# Fitting a minibinder to a ribonuclease P protein

The target was the ribonuclease P protein component from Gloeobacterales.

Target sequence: MLPKCHRLRRHRDFEQVHRRGRRHSTARLHLLILRDDGGASRIGITTSRKVGNAVRRNRWRRLIRESLREVLPKIAPGYKIVVVVRSQPQEAEVPAYLEVRAEVHSLLLTSGVLAEGSTGA

Starting minibinder: DNEELEEELAVMLVDYVQKEMPGLSFKTILRRLSKIKTPKGYGFYHVREGNNLSIFFSSEDGNAMLIAEFDLSKSKDNQ

A model of the two together, with the target as the first chain:
Amino acid sequence: MLPKCHRLRRHRDFEQVHRRGRRHSTARLHLLILRDDGGASRIGITTSRKVGNAVRRNRWRRLIRESLREVLPKIAPGYKIVVVVRSQPQEAEVPAYLEVRAEVHSLLLTSGVLAEGSTGA
Amino acid sequence: DNEELEEELAVMLVDYVQKEMPGLSFKTILRRLSKIKTPKGYGFYHVREGNNLSIFFSSEDGNAMLIAEFDLSKSKDNQ
Repeated sequence: MLPKCHRLRRHRDFEQVHRRGRRHSTARLHLLILRDDGGASRIGITTSRKVGNAVRRNRWRRLIRESLREVLPKIAPGYKIVVVVRSQPQEAEVPAYLEVRAEVHSLLLTSGVLAEGSTGA
Repeated sequence: DNEELEEELAVMLVDYVQKEMPGLSFKTILRRLSKIKTPKGYGFYHVREGNNLSIFFSSEDGNAMLIAEFDLSKSKDNQ
């Protein structure tokens, strides 16, 4: 689980991000981003039955959460963020962690909430 | 674990909604959703794009699931 202050918690917040957020996409994920006036950025994860069975949906959520935890200190404050797992072919395997991480981190960088190289150690 | 509970609730909601709501109008779907009791910290939201209605179930733990999509142009109440 992400720290509580970094979780998108209200259904209205999910709704607003889905309706108004800017979209960035990879082959398997959408990243939806909405500017928020609050403090720490809050992140939610959306799945569907088109992603796979419960085992695959849980694995997607786990891999996305872990990739987010790796860069959480580098995520700029003031955003509401939703990571959407896109529909997958029925028999598609969930990618390896490093592949999921690459997609998540690329989306964060492209969207401008994770500056390229400027937030390194 | 909230994640396991959330998955069980979401799957039950998918089964219920897909059994009970096909062919209903937008207004009727939302009315029926509002009558479903959910634990504190859980709720529904919708996103409508033209005649495509998407229904989501979300939790305060930062997870949401698309539980149904309806084509409102095929609603029995509106045809």

All structures and outcomes here were computed, not measured in a lab.

## The strands facing target F14

The first mutant combined Y45W and A64L. Binder Y45, on strand 1, lay against target H11, F14, E15 and H18 and hydrogen-bonded to H18. Binder A64, on strand 3, touched target F14 and T46 while its backbone paired with I45 and T47. The mutant was predicted to bind far worse than the starting design. It could not be placed reliably on the target, perhaps because the larger side chains crowded the space around F14.

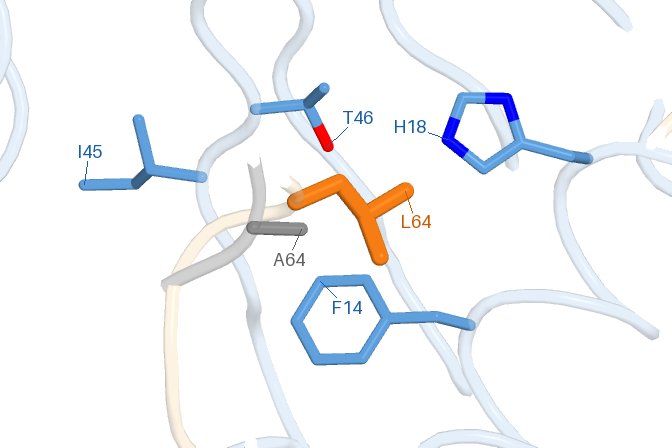
A64L near target F14, H18, I45 and T46, overlaid on the earlier pose, with the old side chain gray, the new one orange and target residues blue. Only one of the repeated predictions is pictured each time, with dashes for its possible hydrogen bonds; the discussion ignores those that don't recur across predictions.

## Along the target's arginines

Next came E7W and E60Y. In the starting design, E7 on helix 1 formed salt bridges with target R57 and R61, and loop residue E60 formed one with target R9. The swaps were predicted to destabilize the complex severely. W7 had no consistent partner, while Y60 lay against target R9 and R10 with a backbone hydrogen bond to R9. Aromatic packing apparently could not replace charge pairing on this basic surface.

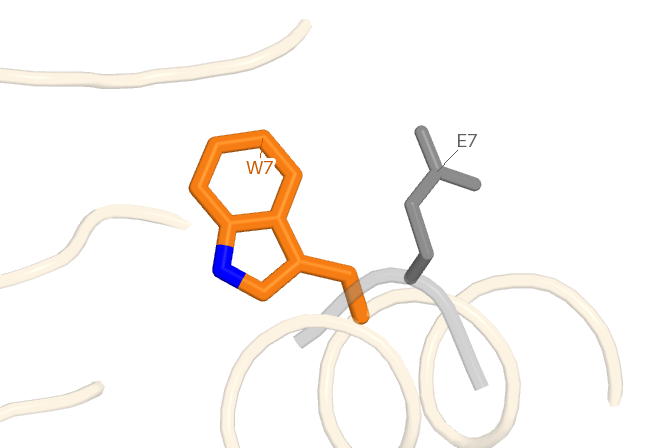
E7W, with the old binder overlaid on the new pose and no target residue near enough to draw.

G43Y and N63R changed a strand 1 glycine that grazed target H11 and a strand 3 asparagine that rested on target R61. This mutant was far inferior to the start by the score. With no dependable model of the complex, the cause stayed open, though a new arginine beside R61 could have been repelled.

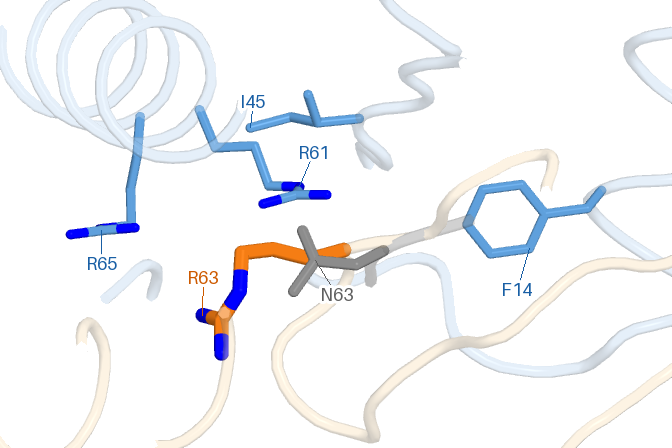
N63R among target F14, I45, R61 and R65.

## Strand 1 against target H18

Y45N and V47E replaced the binder tyrosine spanning target H11, F14, E15 and H18, along with the nearby valine that also touched H18. The result was expected to be a much weaker binder than the start. No clear binding arrangement emerged, plausibly because polar side chains took away the surface that had covered this target helix.

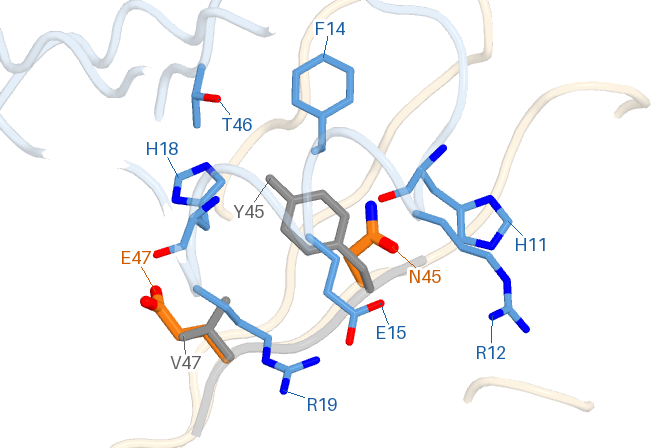
Y45N and V47E overlaid on the earlier pose, near target H11, F14, E15, H18 and R19.

## The paired strand and the helix near target R49

G62E and A64S both fell on strand 3. Binder G62 made backbone hydrogen bonds to target L8 and I45, and A64 sat against F14 and T46. The pair was predicted to bind worse, leaving the starting design as the current lead. The backbone bonds survived, E62 touched target M1 and formed salt bridges with R7 and R65, and S64 added a hydrogen bond to T46. Those gains did not explain the result, though losing glycine's flexibility may have strained the strand.

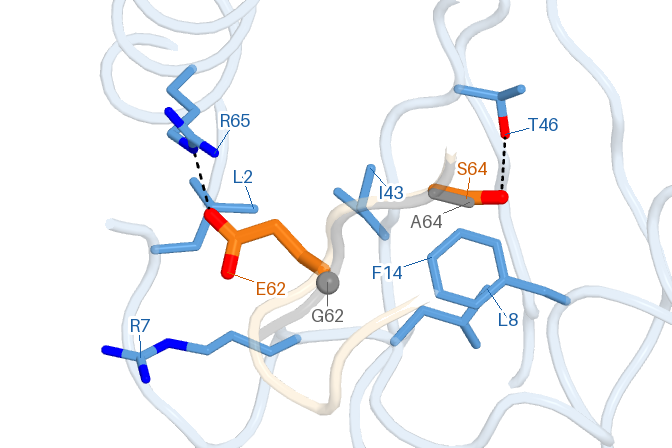
G62E and A64S with target R7, L8, F14, T46 and R65.

Another mutant of the start paired A64S, beside target F14 and T46, with V14Q, at a helix 1 valine that leaned on target R49. It was expected to be a stronger binder and became the current lead, carrying both swaps forward.

S64 kept alanine's contacts and hydrogen-bonded to target T46, while Q14 still lay against R49. Binder V11 also reached R49, and binder M65 lost touch with R57. A small hydroxyl group may have suited the tight site by T46, and glutamine the polar surroundings of R49, but neither swap was tested alone.

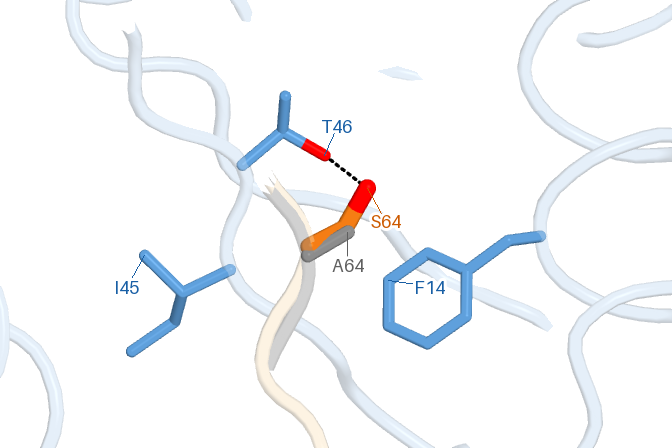
A64S beside target F14, I45 and T46.

Q14A then shortened the binder glutamine resting on target R49, and T38V altered a loop residue with no regular target contact. Together they were predicted to stabilize the complex, so the current lead now carried A14, V38 and S64.

A14 only brushed R49, and V38 still had no consistent partner. Binder M65 returned to target R57 and left S48 and R49, while binder V11 also let go of R49. The contacts offered no clear explanation, though alanine's preference for helices may have steadied helix 1.

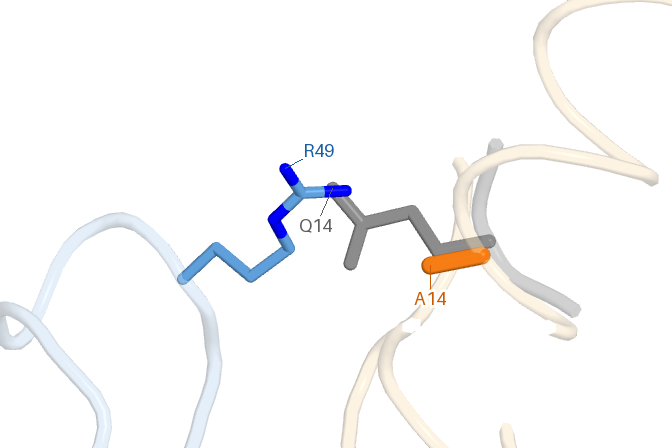
Q14A next to target R49.

## The target helix from H11 to R19

F44V and V47L changed strand 1, where binder F44 skimmed target H11 and V47 rested on H18 and R19. By the score, this mutant was far inferior to the current lead. The new residues kept those contacts, but binder E3 lost its salt bridge to target R65, and E7 lost its bridge to R57 and its packing on R61. The swaps may have shifted how the binder's sheet supported its helix.

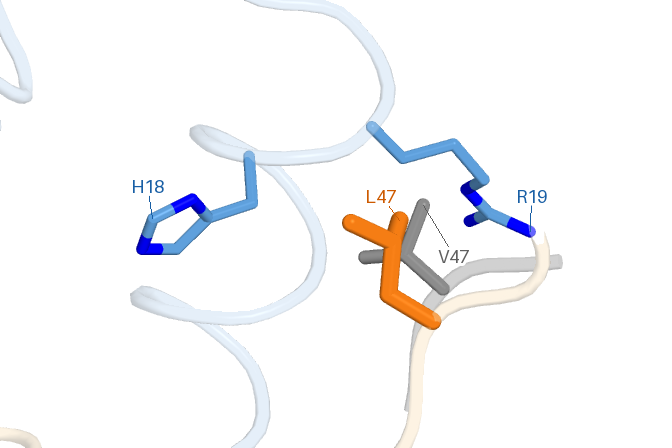
V47L beside target H18 and R19.

A14E and Y45S replaced the helix alanine that brushed target R49 and the strand 1 tyrosine covering H11, F14, E15 and H18. The mutant was predicted to bind worse than the current lead. E14 gained a salt bridge to R49, but S45 reached only E15, and binder S58 lost contact with H11. The added charge pair probably could not make up for the missing ring.

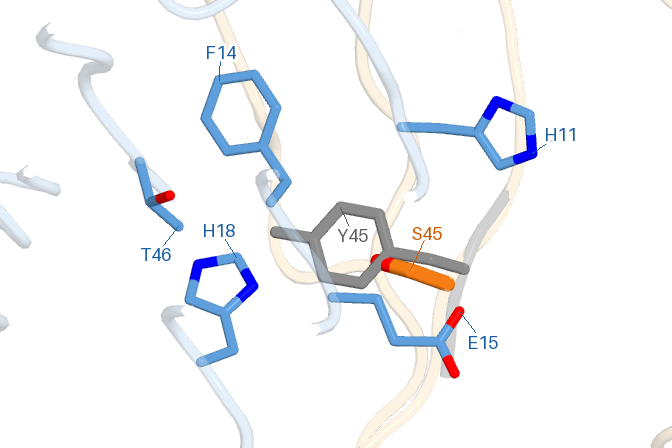
Y45S with target H11, F14, E15, H18 and T46.

Y45H put a different ring on that same patch, while N63L replaced the strand 3 asparagine touching target R61. This was expected to be a far weaker binder than the current lead. H45 touched target F14 and E15 but missed H11 and H18, L63 lay against I45 and R61, and binder S64 lost its hydrogen bond to T46. Histidine's shorter reach may have mattered, but the mutant with the even smaller S45 had suffered less, so the accompanying swaps probably counted too.

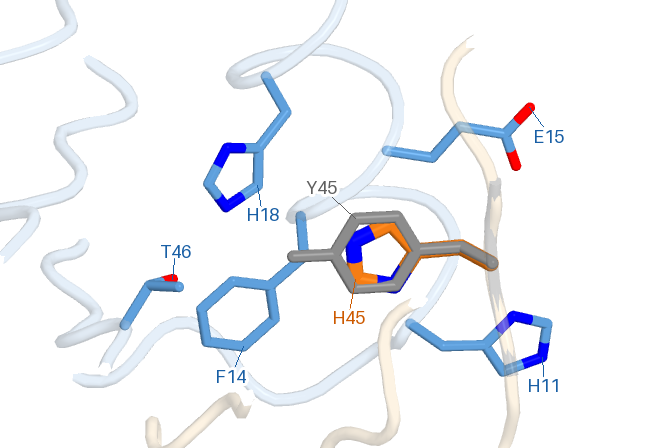
Y45H among target H11, F14, E15, H18 and T46.

## The turn into strand 3 and the acidic contacts

F44N and G62T changed the strand 1 phenylalanine at the edge of target H11 and the glycine whose backbone bonded to target I45. Relative to the current lead, they were predicted to destabilize the complex greatly. The binder's position became uncertain. A branched residue may have fitted poorly at the start of strand 3, and losing the phenylalanine could have loosened the binder's own fold.

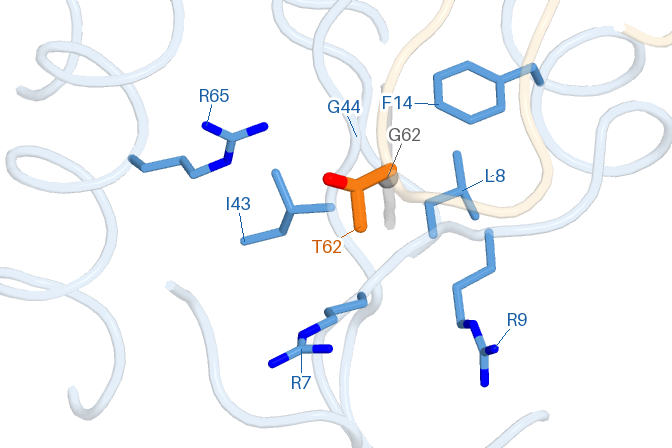
G62T near target R7, L8, R9, F14 and G44.

E7H and E60N removed the binder glutamates that paired with target R57 and R61, and with R9, respectively. The mutant was predicted to bind much worse than the current lead. H7 made no lasting contact, and N60 kept only a backbone hydrogen bond to R9. Salt bridges from binder E3, D15 and D61 to target R65, R49 and R7 also disappeared, suggesting that these charge pairs depended on one another.

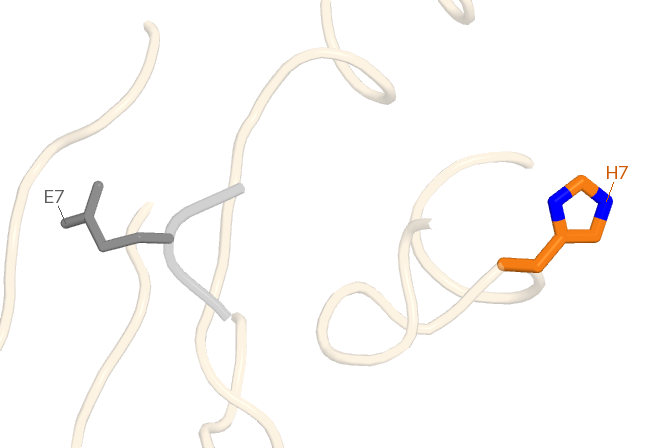
E7H, with the old binder placed on the new pose and no target residue within drawing range.

## The sheet around target H18 and T46

H46D and F56D put aspartates on strands 1 and 2. Binder H46 had lightly touched target E15 and R19, while F56 pressed against H18 and T46. The result was far inferior to the current lead by the score, and its modelled complex was unreliable. Burying a charge in place of a phenyl ring was probably costly, and D46 may also have been repelled by target E15.

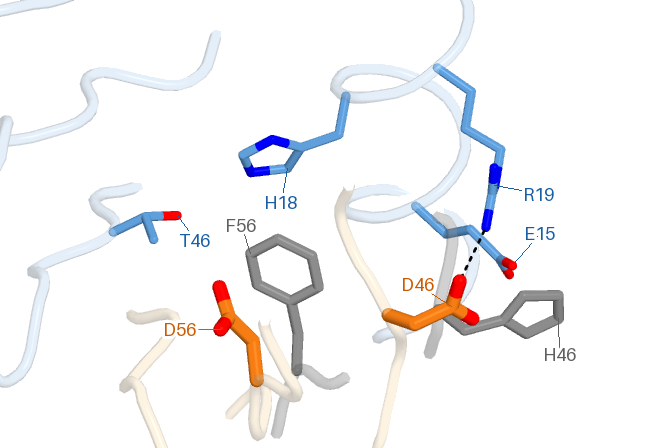
H46D and F56D with target E15, H18, R19 and T46.

F56R replaced the same ring over target H18 and T46, this time alongside L66E. Binder L66, on strand 3, touched target S48 and paired with the backbone of T47. This mutant was expected to be a much weaker binder than the current lead. It had no convincing docked structure, possibly because both positions needed nonpolar side chains, though their effects could not be separated.

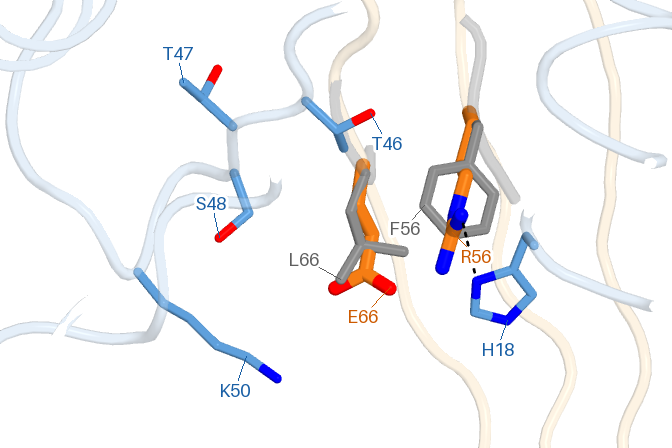
L66E and F56R near target H18, T46, T47, S48 and K50.

## Near the target's N-terminus

H46F and G62V changed the binder histidine that skimmed target E15 and R19 and the glycine bonded to the backbone of I45. The pair was predicted to bind far worse than the current lead. F46 remained peripheral, and V62 kept the backbone bond while touching target R7. However, binder E60 and D61 lost their packing against R9 and M1. As with glutamate and threonine, a side chain at position 62 may have strained the turn.

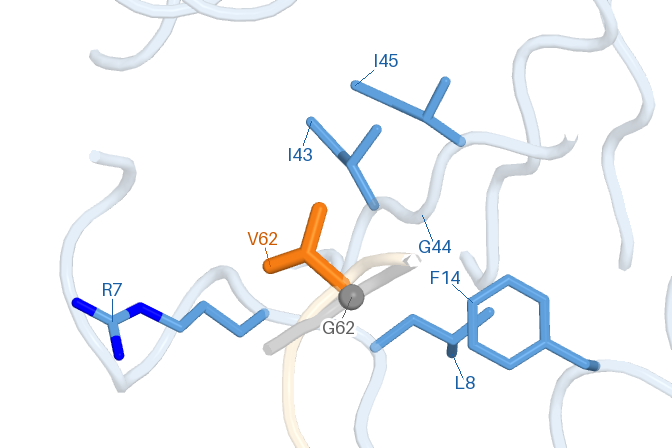
G62V among target R7, L8, F14, G44 and I45.

E7Q and D61S neutralized the helix glutamate paired with target R57 and R61 and the loop aspartate that touched M1 and paired with R7. They were predicted to destabilize the current lead's complex sharply. Q7 had no regular partner, and S61 only grazed M1 and R7. Binder M65 gained contact with target S48 and R49, but binder E3 and D15 lost their salt bridges, and E60 its backbone hydrogen bond. Since glutamine is close to glutamate in shape, lost charge was the likely cause.

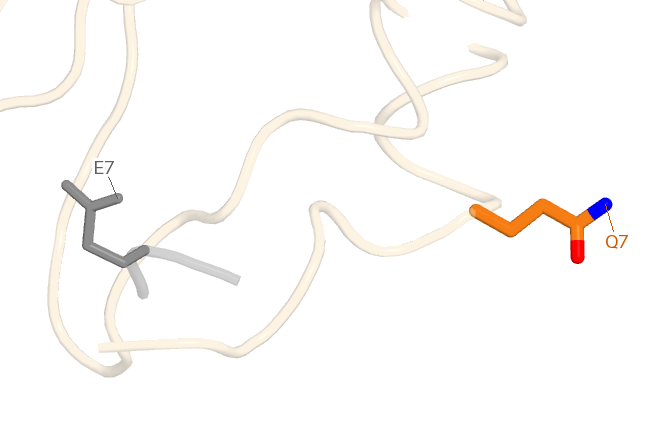
E7Q, with the old binder superposed on the new pose and no target residue close enough to show.

## The phenylalanines of strands 1 and 2

F44T replaced the binder ring that grazed target H11, and F56Y added a hydroxyl to the one against H18 and T46. The mutant was far inferior to the current lead by the score. Both positions kept their contacts, and binder M65 gained one with target S48. Yet binder E3 lost its salt bridge to R65, and E7 its bridge to R57 and packing on R61. The same losses had accompanied F44V, hinting that F44 helped position the binder's helix.

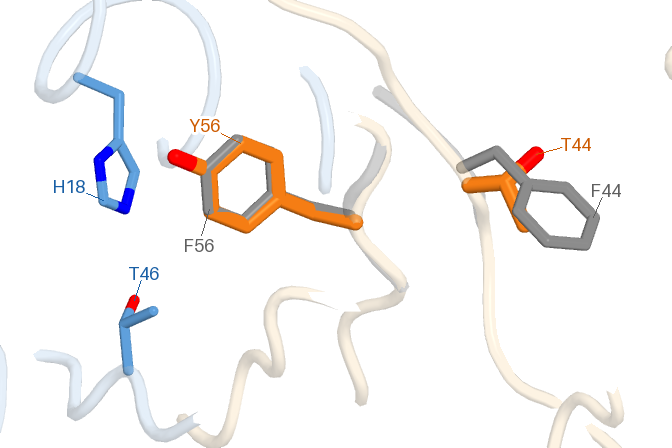
F56Y and F44T, with target H18 and T46.

## What this target wants from a binder

The best design in the series came from the Q14A and T38V mutant. It differed from the start by V14A, T38V and A64S, and was predicted to bind far better, with a confidently modelled interface.

Final sequence: DNEELEEELAVMLADYVQKEMPGLSFKTILRRLSKIKVPKGYGFYHVREGNNLSIFFSSEDGNSMLIAEFDLSKSKDNQ

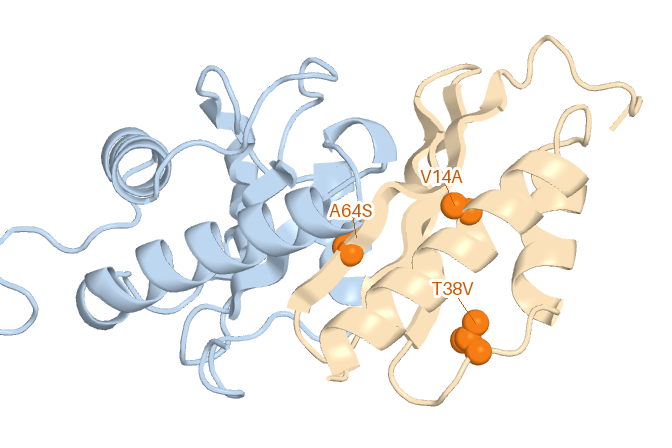
The whole final complex, with the target pale blue, the binder pale orange and side chains that differ from the start as orange spheres.

The predictions favored a binder that paired strand 3 with the target's backbone, using G62, S64 and L66 to meet target I45 and T47. They preferred glycine at 62, asparagine at 63, a small residue such as serine at 64 and nonpolar leucine at 66. Alongside that strand, binder Y45, V47 and F56 supplied aromatic and aliphatic cover around target F14, H18 and T46, with the tyrosine also hydrogen-bonding to H18.

Around this core, the predictions favored acidic side chains: binder E3 for target R65, E7 for R57 and R61, D15 for R49, E60 for R9, D61 for R7 and E69 for K50. Alanine at 14, valine at 38 and phenylalanine at 44 belonged to the preferred combination despite little or no target contact.

Because swaps came in pairs, each single-position preference remained an inference. Taken together, the predictions argued against neutralizing binder E7, E60 or D61, adding bulk at 62 or much bulk at 64, putting charges on the nonpolar face of the sheet, and replacing F44, Y45 or F56.